Scientist: The target is an RNA polymerase sigma factor.

Target sequence: MDSIDKRLVREVRAGDEQAFAELVELYKDKVYQVAYRMVGNVHEAQDVAQEAFLRAYTNIDTYDIQRKFSTWLFRIATNVAIDRLRKRKPDFHLEDPVQGADGLTIESQLAADEEPVDDQVIQMETRDWIQQEIQALPPKYRMAVLLKYMEDLSLKEISDILDLPVSTVKTRIHRGREALRKRMRHV

Starting binder: SKAFDILKDISLDLFKLILKILIDSGDDDDEDDKKLVDKTMKETRKKHKKIVKRYKAKNKALGGEKKVSKKLLEEMLKEMRKYFREFVRNYLFQ

Here is the predicted structure of the unmutated complex.
Amino acid sequence: MDSIDKRLVREVRAGDEQAFAELVELYKDKVYQVAYRMVGNVHEAQDVAQEAFLRAYTNIDTYDIQRKFSTWLFRIATNVAIDRLRKRKPDFHLEDPVQGADGLTIESQLAADEEPVDDQVIQMETRDWIQQEIQALPPKYRMAVLLKYMEDLSLKEISDILDLPVSTVKTRIHRGREALRKRMRHV
Amino acid sequence: SKAFDILKDISLDLFKLILKILIDSGDDDDEDDKKLVDKTMKETRKKHKKIVKRYKAKNKALGGEKKVSKKLLEEMLKEMRKYFREFVRNYLFQ
């Protein structure tokens, strides 16, 4: 596992783009799932995953081969997701798909019903109540809890990723857990 | 047919995440917490395989090995959700 990753990284560094495609195949689902739980939107999670792999490719020479590739990749993906969430400040948005033309919105809604079955399944899971409870957490608590429990990161590693003191990370994990337990009590 | 398995796998992954969050004692007994999560997930996967088998059979009876009924997928998700709620209530919050 680790030896496969390290071999592929050496091949990527030597200019083998096929080796990078193999790294993507190994991690694309896991990177997508972390991104999805963080941002709560299928298309945005796909964008986060794509940007994370692009950054991994362009910065592959900075990866310390003595460390796990998966941990390095997840730090990149997390930073991309954090940047996206920080840019989503709760400001009023002026984008409105119905600002001039009548009836065109209905055609957009009907086009969503033509999605492949796999996409329909993902949309149904997005509306699942468990995922909704995770998305109901404030982003700062959600991020800390997901890093702790999806990636088994240490408090030090989470502190480095979020650029926060360890004590703040501890508090955010505690508050996120308590908020989730409180919400789960009333299901 | 593949859609039922995909939904099952996504739902089980989400359940495992919630289980890990809720079970964590917050102390240094990580090994016991891991064992409880693994045991619970093994039992849950076994039960969910039975649920999927039943819904695949219902879908086949509607004449569609290649056609997947959205209504049956929603019903299966509801049944899995009910199982998760009952488990959470009975096991974690008594």
């Amino acid at each position: 596992m680790d030896s496969i990753d390290k071999r592929l990284v050496r091949e990527v560094r030597a200019g083998d783009e096929q080796a990078f495609a193999e790294l993507v195949e190994l991690y694309k689902d896991k990177v997508y799932q972390v991104a999805y739980r963080m941002v709560g939107n299928v298309h945005e999670a796909q964008d986060v995953a794509q940007e994370a792999f692009l950054r991994a490719y362009t910065n592959i020479d900075t990866y310390d081969i003595q460390r796990k590739f998966s941990t390095w990749l997840f730090r990149i993906a997390t930073n991309v997701a954090i940047d996206r969430l920080r840019k989503r400040k709760p400001d009023f948005h002026l984008e409105d798909p119905v600002q001039g033309a009548d009836g065109l919105t209905i055609e957009s809604q009907l086009a969503a019903d033509e999605e492949p079955v796999d996409d329909q399944v993902i949309q149904m899971e997005t509306r699942d109540w468990i995922q909704q409870e995770i998305q109901a957490l404030p982003p700062k608590y959600r991020m800390a809890v997901l890093l702790k429990y999806m990636e088994d990161l240490s408090l030090k590693e989470i502190s480095d990723i979020l650029d926060l003191p360890v004590s703040t990370v501890k508090t955010r994990i505690h508050r996120g857990r308590e908020a989730l337990r409180k919400r789960m009590r009333h299901v | 047919s593949k859609a039922f398995d995909i939904l099952k796998d996504i739902s089980l992954d989400l359940f495992k995440l919630i289980l890990k969050i809720l079970i964590d004692s917050g102390d240094d007994d990580d090994e016991d917490d891991k064992k409880l999560v693994d045991k619970t997930m093994k039992e849950t996967r076994k039960k969910h395989k039975k649920i999927v088998k039943r819904y695949k059979a219902k879908n086949k009876a509607l004449g569609g090995e290649k056609k997947v009924s959205k209504k049956l997928l929603e019903e299966m998700l509801k049944e899995m959700r009910k199982y998760f709620r009952e488990f959470v209530r009975n096991y974690l919050f008594q």

Colleague: All structures and outcomes here are computed predictions, untested by experiment.

Scientist: Would changing binder leucine 77 to glutamate, where helix 3 rests on target Met124, hurt binding?

Colleague: No, no real effect is predicted, so the starting design remains our reference. Glu77 leaves Met124 and only grazes target Trp129, suggesting that this leucine is dispensable.

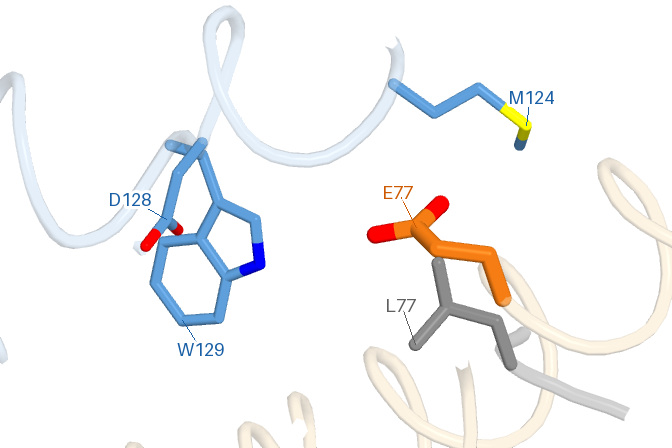
Leucine 77 to glutamate near target Met124, Asp128 and Trp129, with the old side chain gray, the new one orange and target residues blue. Each close-up shows one of several predicted models, with close polar atoms joined by dashes; the text goes by what most predictions agree on, which may be fewer bonds.

Scientist: Binder Phe84 lies against target Trp129 and Ile130. Does phenylalanine 84 to tryptophan make the binder less effective?

Colleague: No, it is predicted to be about equally effective, and the reference stays. The larger ring meets the same residues, apparently adding little.

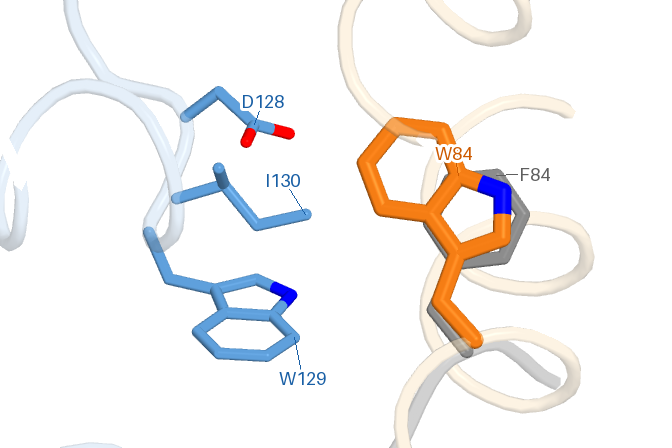
Phenylalanine 84 to tryptophan beside target Trp129 and Ile130.

Scientist: Next come lysine 20 to aspartate, arginine 81 to glutamate, phenylalanine 84 to tyrosine and valine 88 to glutamate. Lys20 and Arg81 form salt bridges with target Asp152 and Asp128, Phe84 meets target Trp129 and Ile130, and Val88 grazes target Met184. Is this variant stronger than the reference?

Colleague: No, it is predicted to be weaker and is dropped. Both bridges vanish, Tyr84 makes only faint contact, and Glu88 lies against target Trp129 and Met184. Adding acids near an acidic surface may be costly, but no single edit can be blamed.

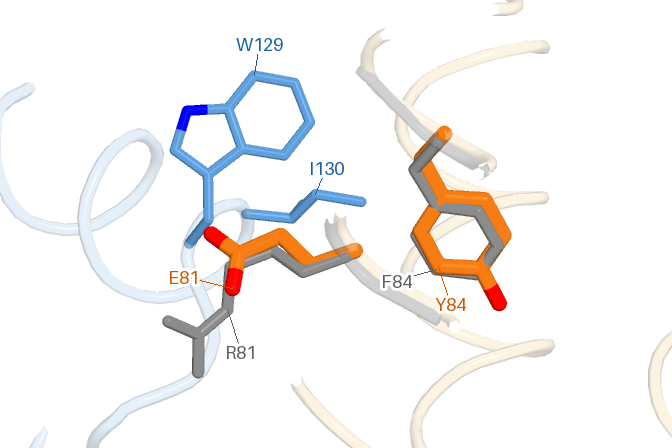
Arginine 81 to glutamate and phenylalanine 84 to tyrosine near target Trp129 and Ile130, with the old binder overlaid on the new pose.

Scientist: Besides its salt bridge, binder Lys20 hydrogen-bonds to target Tyr149's backbone. Would lysine 20 to alanine alone hurt?

Colleague: No, little change is expected, so the reference stands. Alanine loses both interactions and just brushes Tyr149. Water may compete for such polar contacts, leaving them little net value.

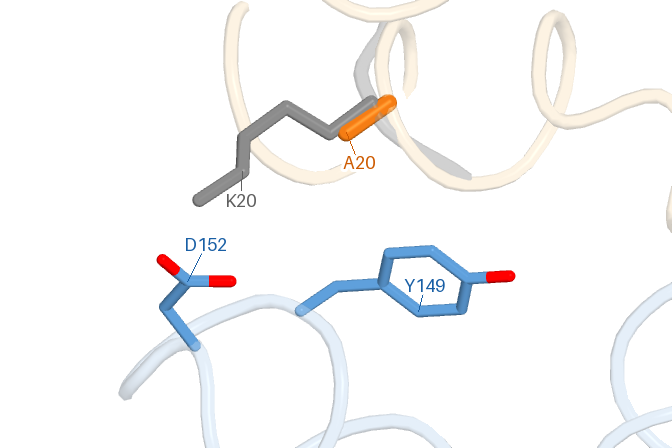
Lysine 20 to alanine near target Tyr149 and Asp152.

Scientist: Now take leucine 73 to serine, glutamate 74 to glutamine, arginine 81 to glycine and phenylalanine 93 to isoleucine. On the target, the first two touch Met124, the third Asp128 and Trp129, and the fourth Met184. Is the binder less effective?

Colleague: No, it is modelled as about equally effective, and none is kept. Ser73 still meets Met124, Gln74 and Gly81 make glancing contacts, and Ile93 has no steady partner. Binder Leu92 settles against target Met184 and Arg185, perhaps compensating.

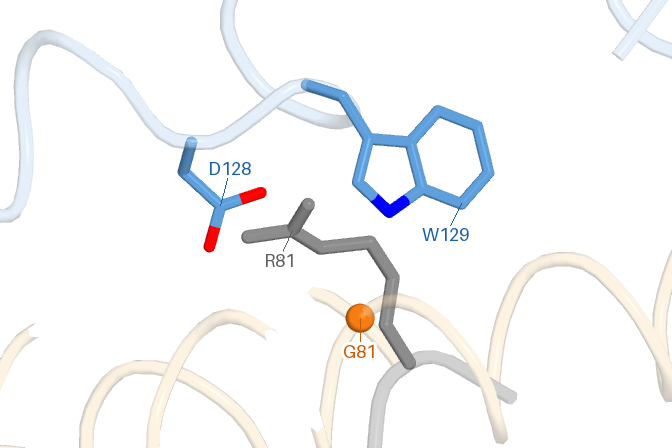
Arginine 81 to glycine near target Asp128 and Trp129.

Scientist: Binder Leu7 sits on target Val121, and Phe93 on target Met184. Is a variant with leucine 7 to lysine and phenylalanine 93 to tryptophan stronger?

Colleague: No, predicted binding is weaker, so both are dropped. Neither new residue holds a contact, and the binder shifts, losing packing on target Met124 and Glu125. A charge facing nonpolar Val121 could be responsible, though the tryptophan may contribute.

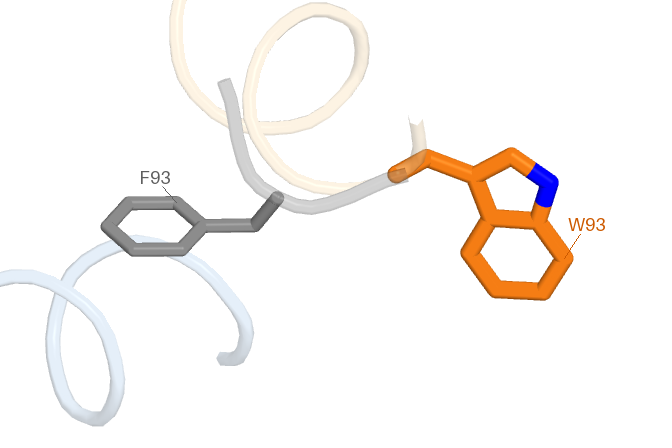
Phenylalanine 93 to tryptophan, with the old binder overlaid on the new pose and no target residue near enough to draw.

Scientist: Would phenylalanine 93 to asparagine, taking that ring off target Met184, hurt?

Colleague: No, it is actually predicted to help, and this becomes the reference. Asn93 brushes target Arg185, binder Leu92 meets target Arg181 and Met184, and binder Val88 reaches target Trp129. A small polar residue may suit the chain's end. Leu92 also gained contacts in the Ile93 variant without benefit, so its packing is an incomplete explanation.

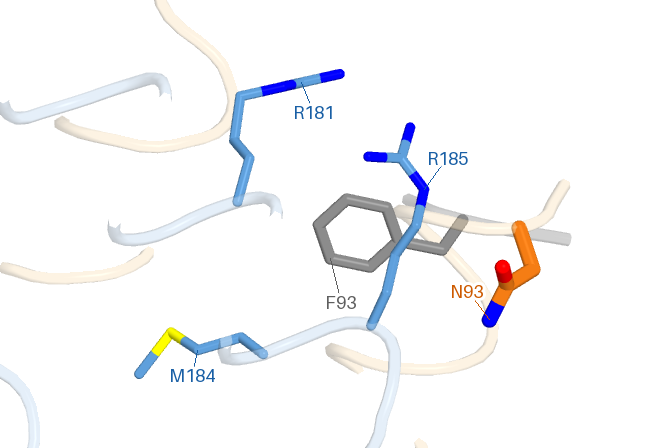
Phenylalanine 93 to asparagine near target Arg181, Met184 and Arg185.

Scientist: Binder Phe15 touches target Ile130, and Lys70 target Met124. Do phenylalanine 15 to glycine and lysine 70 to threonine make the binder less effective?

Colleague: No, more effective in the prediction, and both enter the reference. The new residues only skim the target, while binder Leu14, Leu77 and Arg81 gain packing on target Gln131, Asp128 and Ile130, respectively. Less bulk may let neighbours settle, but neither edit is tested alone.

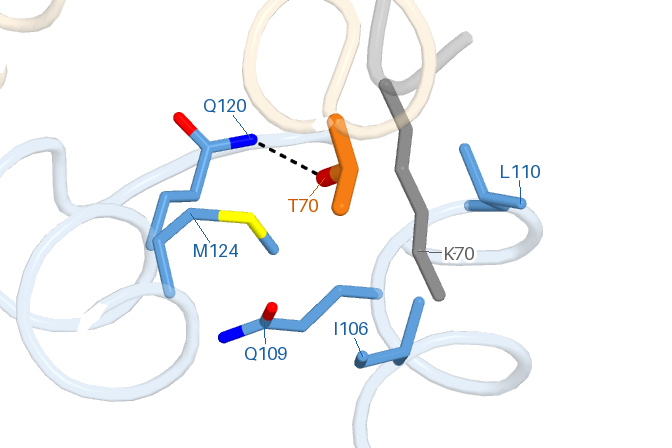
Lysine 70 to threonine near target Gln109, Gln120 and Met124.

Scientist: Back at binder Lys20, which bonds to target Tyr149 and Asp152, is the lysine 20 to valine variant stronger?

Colleague: No, it is predicted to be equivalent, and lysine stays. Valine trades the polar bonds for packing on Tyr149, again suggesting that the salt bridge is optional.

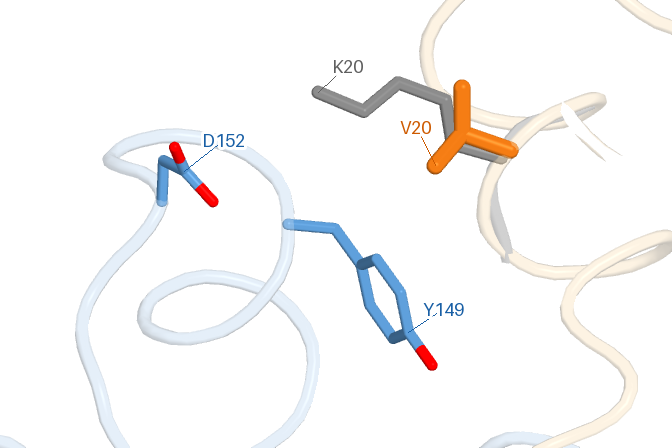
Lysine 20 to valine beside target Tyr149 and Asp152.

Scientist: Binder Leu14, in helix 1, nestles among target Arg37, Asp128, Ile130 and Gln131. Would leucine 14 to phenylalanine hurt?

Colleague: Yes, it's predicted to hurt badly, so leucine stays. The ring reaches target Glu125 and Ile134 but leaves Asp128, and binder Leu7 and Asn93 lose some packing. The site probably fits leucine too closely to accept a larger, rigid ring comfortably.

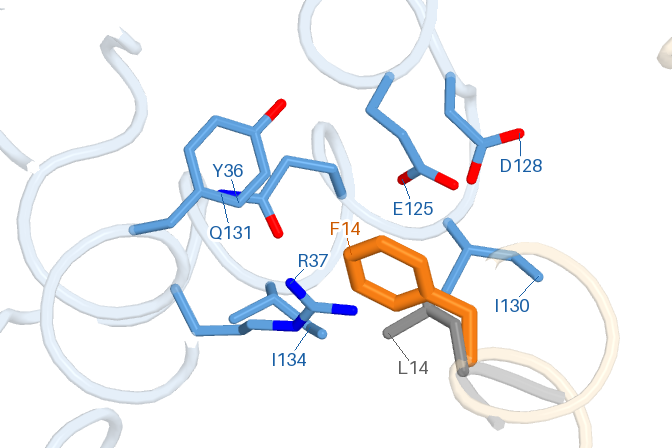
Leucine 14 to phenylalanine among target Arg37, Glu125, Ile130, Gln131 and Ile134.

Scientist: Does pairing leucine 14 to phenylalanine with isoleucine 6 to leucine, at a contact with target Val121, make the binder less effective than the reference?

Colleague: Yes, far less effective by prediction, and the pair is dropped. Leu6 touches target Asp118 and Val121, while Phe14 has the same partners as before. The ring is the likely cause, since it does similar damage alone.

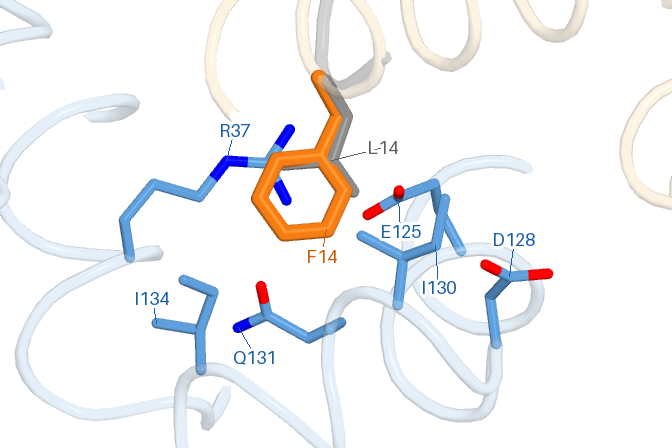
Leucine 14 to phenylalanine near target Arg37, Asp128 and Ile130.

Scientist: Binder Leu22 lies against target Leu180, Arg181 and Met184, and loop residue Asp24 hydrogen-bonds to target Tyr149 and Arg177. Is a variant with leucine 22 to alanine and aspartate 24 to serine stronger?

Colleague: No, it is modelled as weaker and set aside. The binder shifts, and Ala22 retains only a backbone bond to Arg181. Ser24 still holds Tyr149, but its backbone switches from Arg177 to Arg181. Losing leucine's nonpolar surface plausibly matters, though the edits aren't separated.

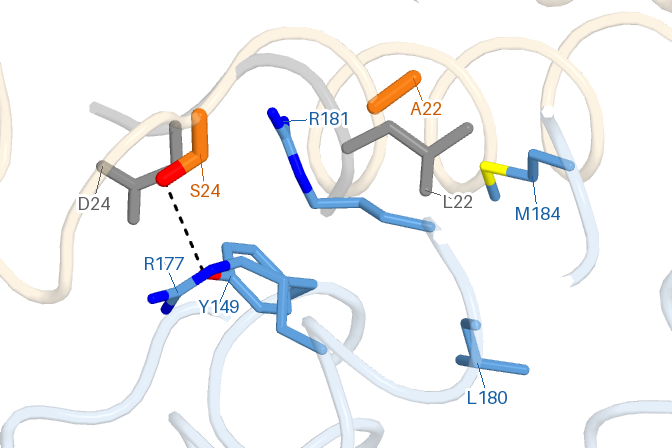
Leucine 22 to alanine and aspartate 24 to serine near target Tyr149, Arg177 and Arg181.

Scientist: Consider glycine 15 back to phenylalanine, arginine 81 to glutamine, phenylalanine 84 to glutamine and arginine 85 to lysine. The first three sit by target Ile130, Arg81 also pairs with target Asp128, and Arg85 touches target Trp129. Would these hurt?

Colleague: No, they are predicted to help, and all join the reference. Phe15 covers Ile130 again. Gln81, Gln84 and Lys85 gather around Trp129, with Gln84 hydrogen-bonding to it, and binder Lys85 and Arg89 reach target Val187. Long polar side chains may suit tryptophan, which offers both a flat face and hydrogen bonding, but the credit belongs to the set.

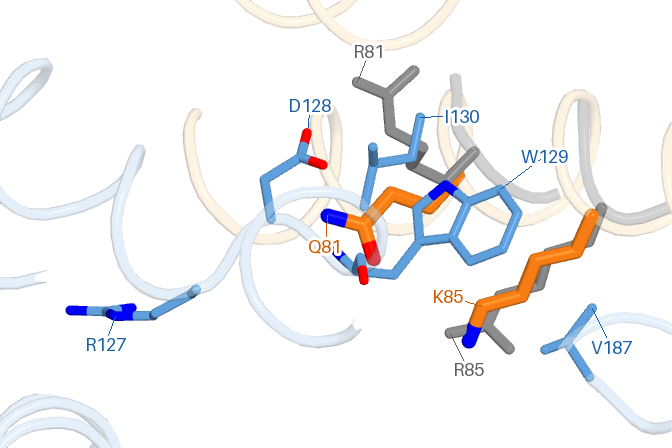
Arginine 81 to glutamine and arginine 85 to lysine near target Asp128, Trp129 and Val187.

Scientist: Binder Leu22 and Leu92 both rest on target Arg181 and Met184, while Lys85 and Arg89 meet target Val187. Do leucine 22 to alanine, lysine 85 to glutamine, arginine 89 to proline and leucine 92 to alanine make the binder less effective?

Colleague: Yes, it is predicted to be far less effective, and none is kept. The binder can't be placed reliably, so its new contacts are unknown. Trimming both leucines probably removes packing, and proline may disrupt helix 3.

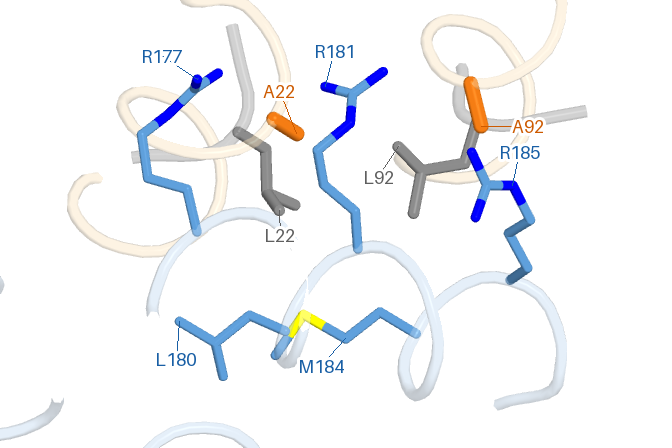
Leucine 22 to alanine and leucine 92 to alanine, overlaid on the earlier design's pose near target Arg181, Met184 and Arg185.

Scientist: Binder Ile21 sits among target Val145, Tyr149, Arg177 and Leu180. Is the isoleucine 21 to tyrosine variant stronger?

Colleague: No, far weaker in the prediction, so isoleucine stays. Tyrosine reaches target Ile173 and Gly176 and adds hydrogen bonds, but binder Leu7 leaves target Val121, and binder Leu22 loses its backbone bond to Arg177. The pocket probably favors something compact and nonpolar, despite the ring's extra contacts.

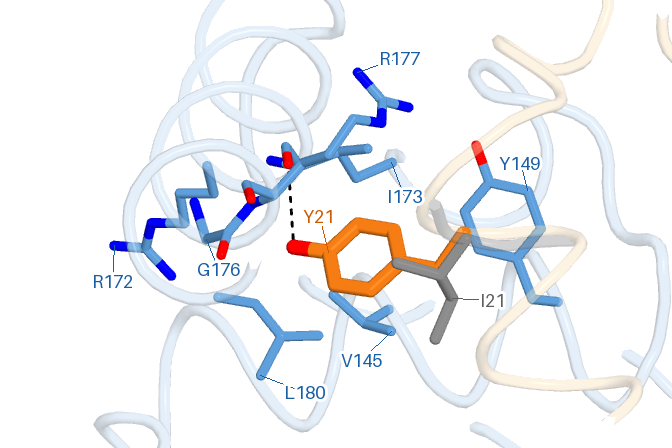
Isoleucine 21 to tyrosine among target Val145, Tyr149, Ile173, Arg177 and Leu180.

Scientist: Take leucine 14 to arginine, aspartate 24 to glycine, leucine 73 to tyrosine and glutamine 81 to arginine. On the target, the first touches Arg37, Asp128 and Ile130, the second Tyr149 and Arg177, the third Met124, and the fourth Trp129. Would these hurt?

Colleague: Yes, they're predicted to hurt, and the reference stands. Arg14 forms salt bridges with target Glu125 and Asp128, but leaves Ile130 and approaches the like-charged Arg37. Gly24 loses Tyr149, Tyr73 adds target Val121, and Arg81 keeps Trp129. Repulsion and lost packing may outweigh the bridges, though no edit is isolated.

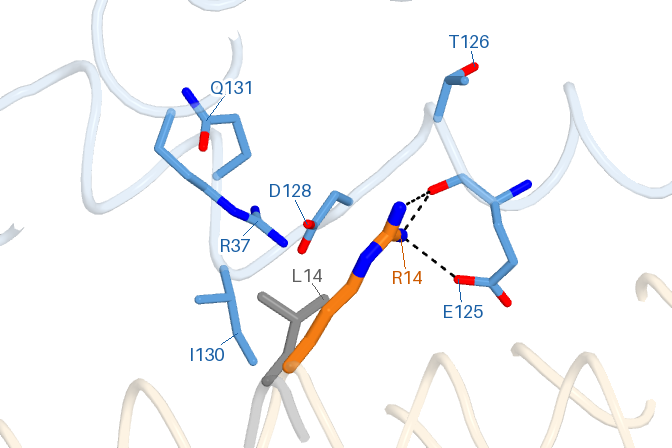
Leucine 14 to arginine near target Arg37, Glu125 and Asp128.

Scientist: Which design is best overall?

Colleague: The current reference, predicted to bind far better than the start. It carries lysine 70 to threonine, arginine 81 to glutamine, phenylalanine 84 to glutamine, arginine 85 to lysine and phenylalanine 93 to asparagine.

Its sequence: SKAFDILKDISLDLFKLILKILIDSGDDDDEDDKKLVDKTMKETRKKHKKIVKRYKAKNKALGGEKKVSTKLLEEMLKEMQKYQKEFVRNYLNQ

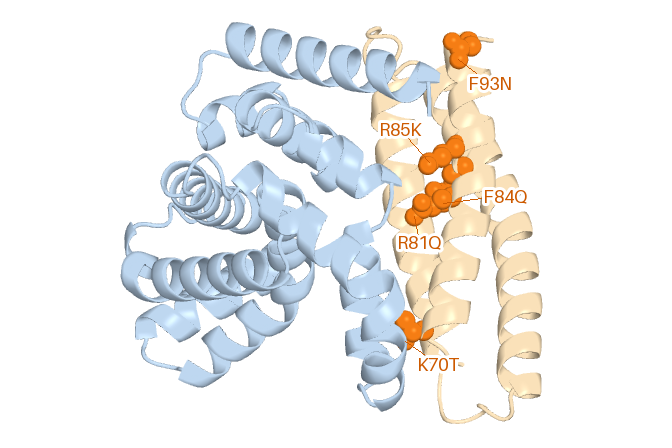
The final complex, with the target pale blue, the binder pale orange and side chains that differ from the start as orange spheres.

Scientist: What does this target want from a binder?

Colleague: In helix 1, the predictions favor branched nonpolar side chains, most clearly Leu14 by target Ile130 and Ile21 between target Val145 and Leu180. Combined edits also support Leu7 on target Val121, Leu22 and Leu92 on target Arg181 and Met184, and Asp24 by target Tyr149.

In helix 3, they favor Gln81, Gln84 and Lys85 around target Trp129, together with Phe15 from helix 1, and a small polar residue at 93. Binder positions 20 and 77 look tolerant. The predictions argue against aromatic rings at 14 and 21 and, less certainly, against positive charge at 7 or 14, several added acids, trimmed interface leucines and proline within helix 3.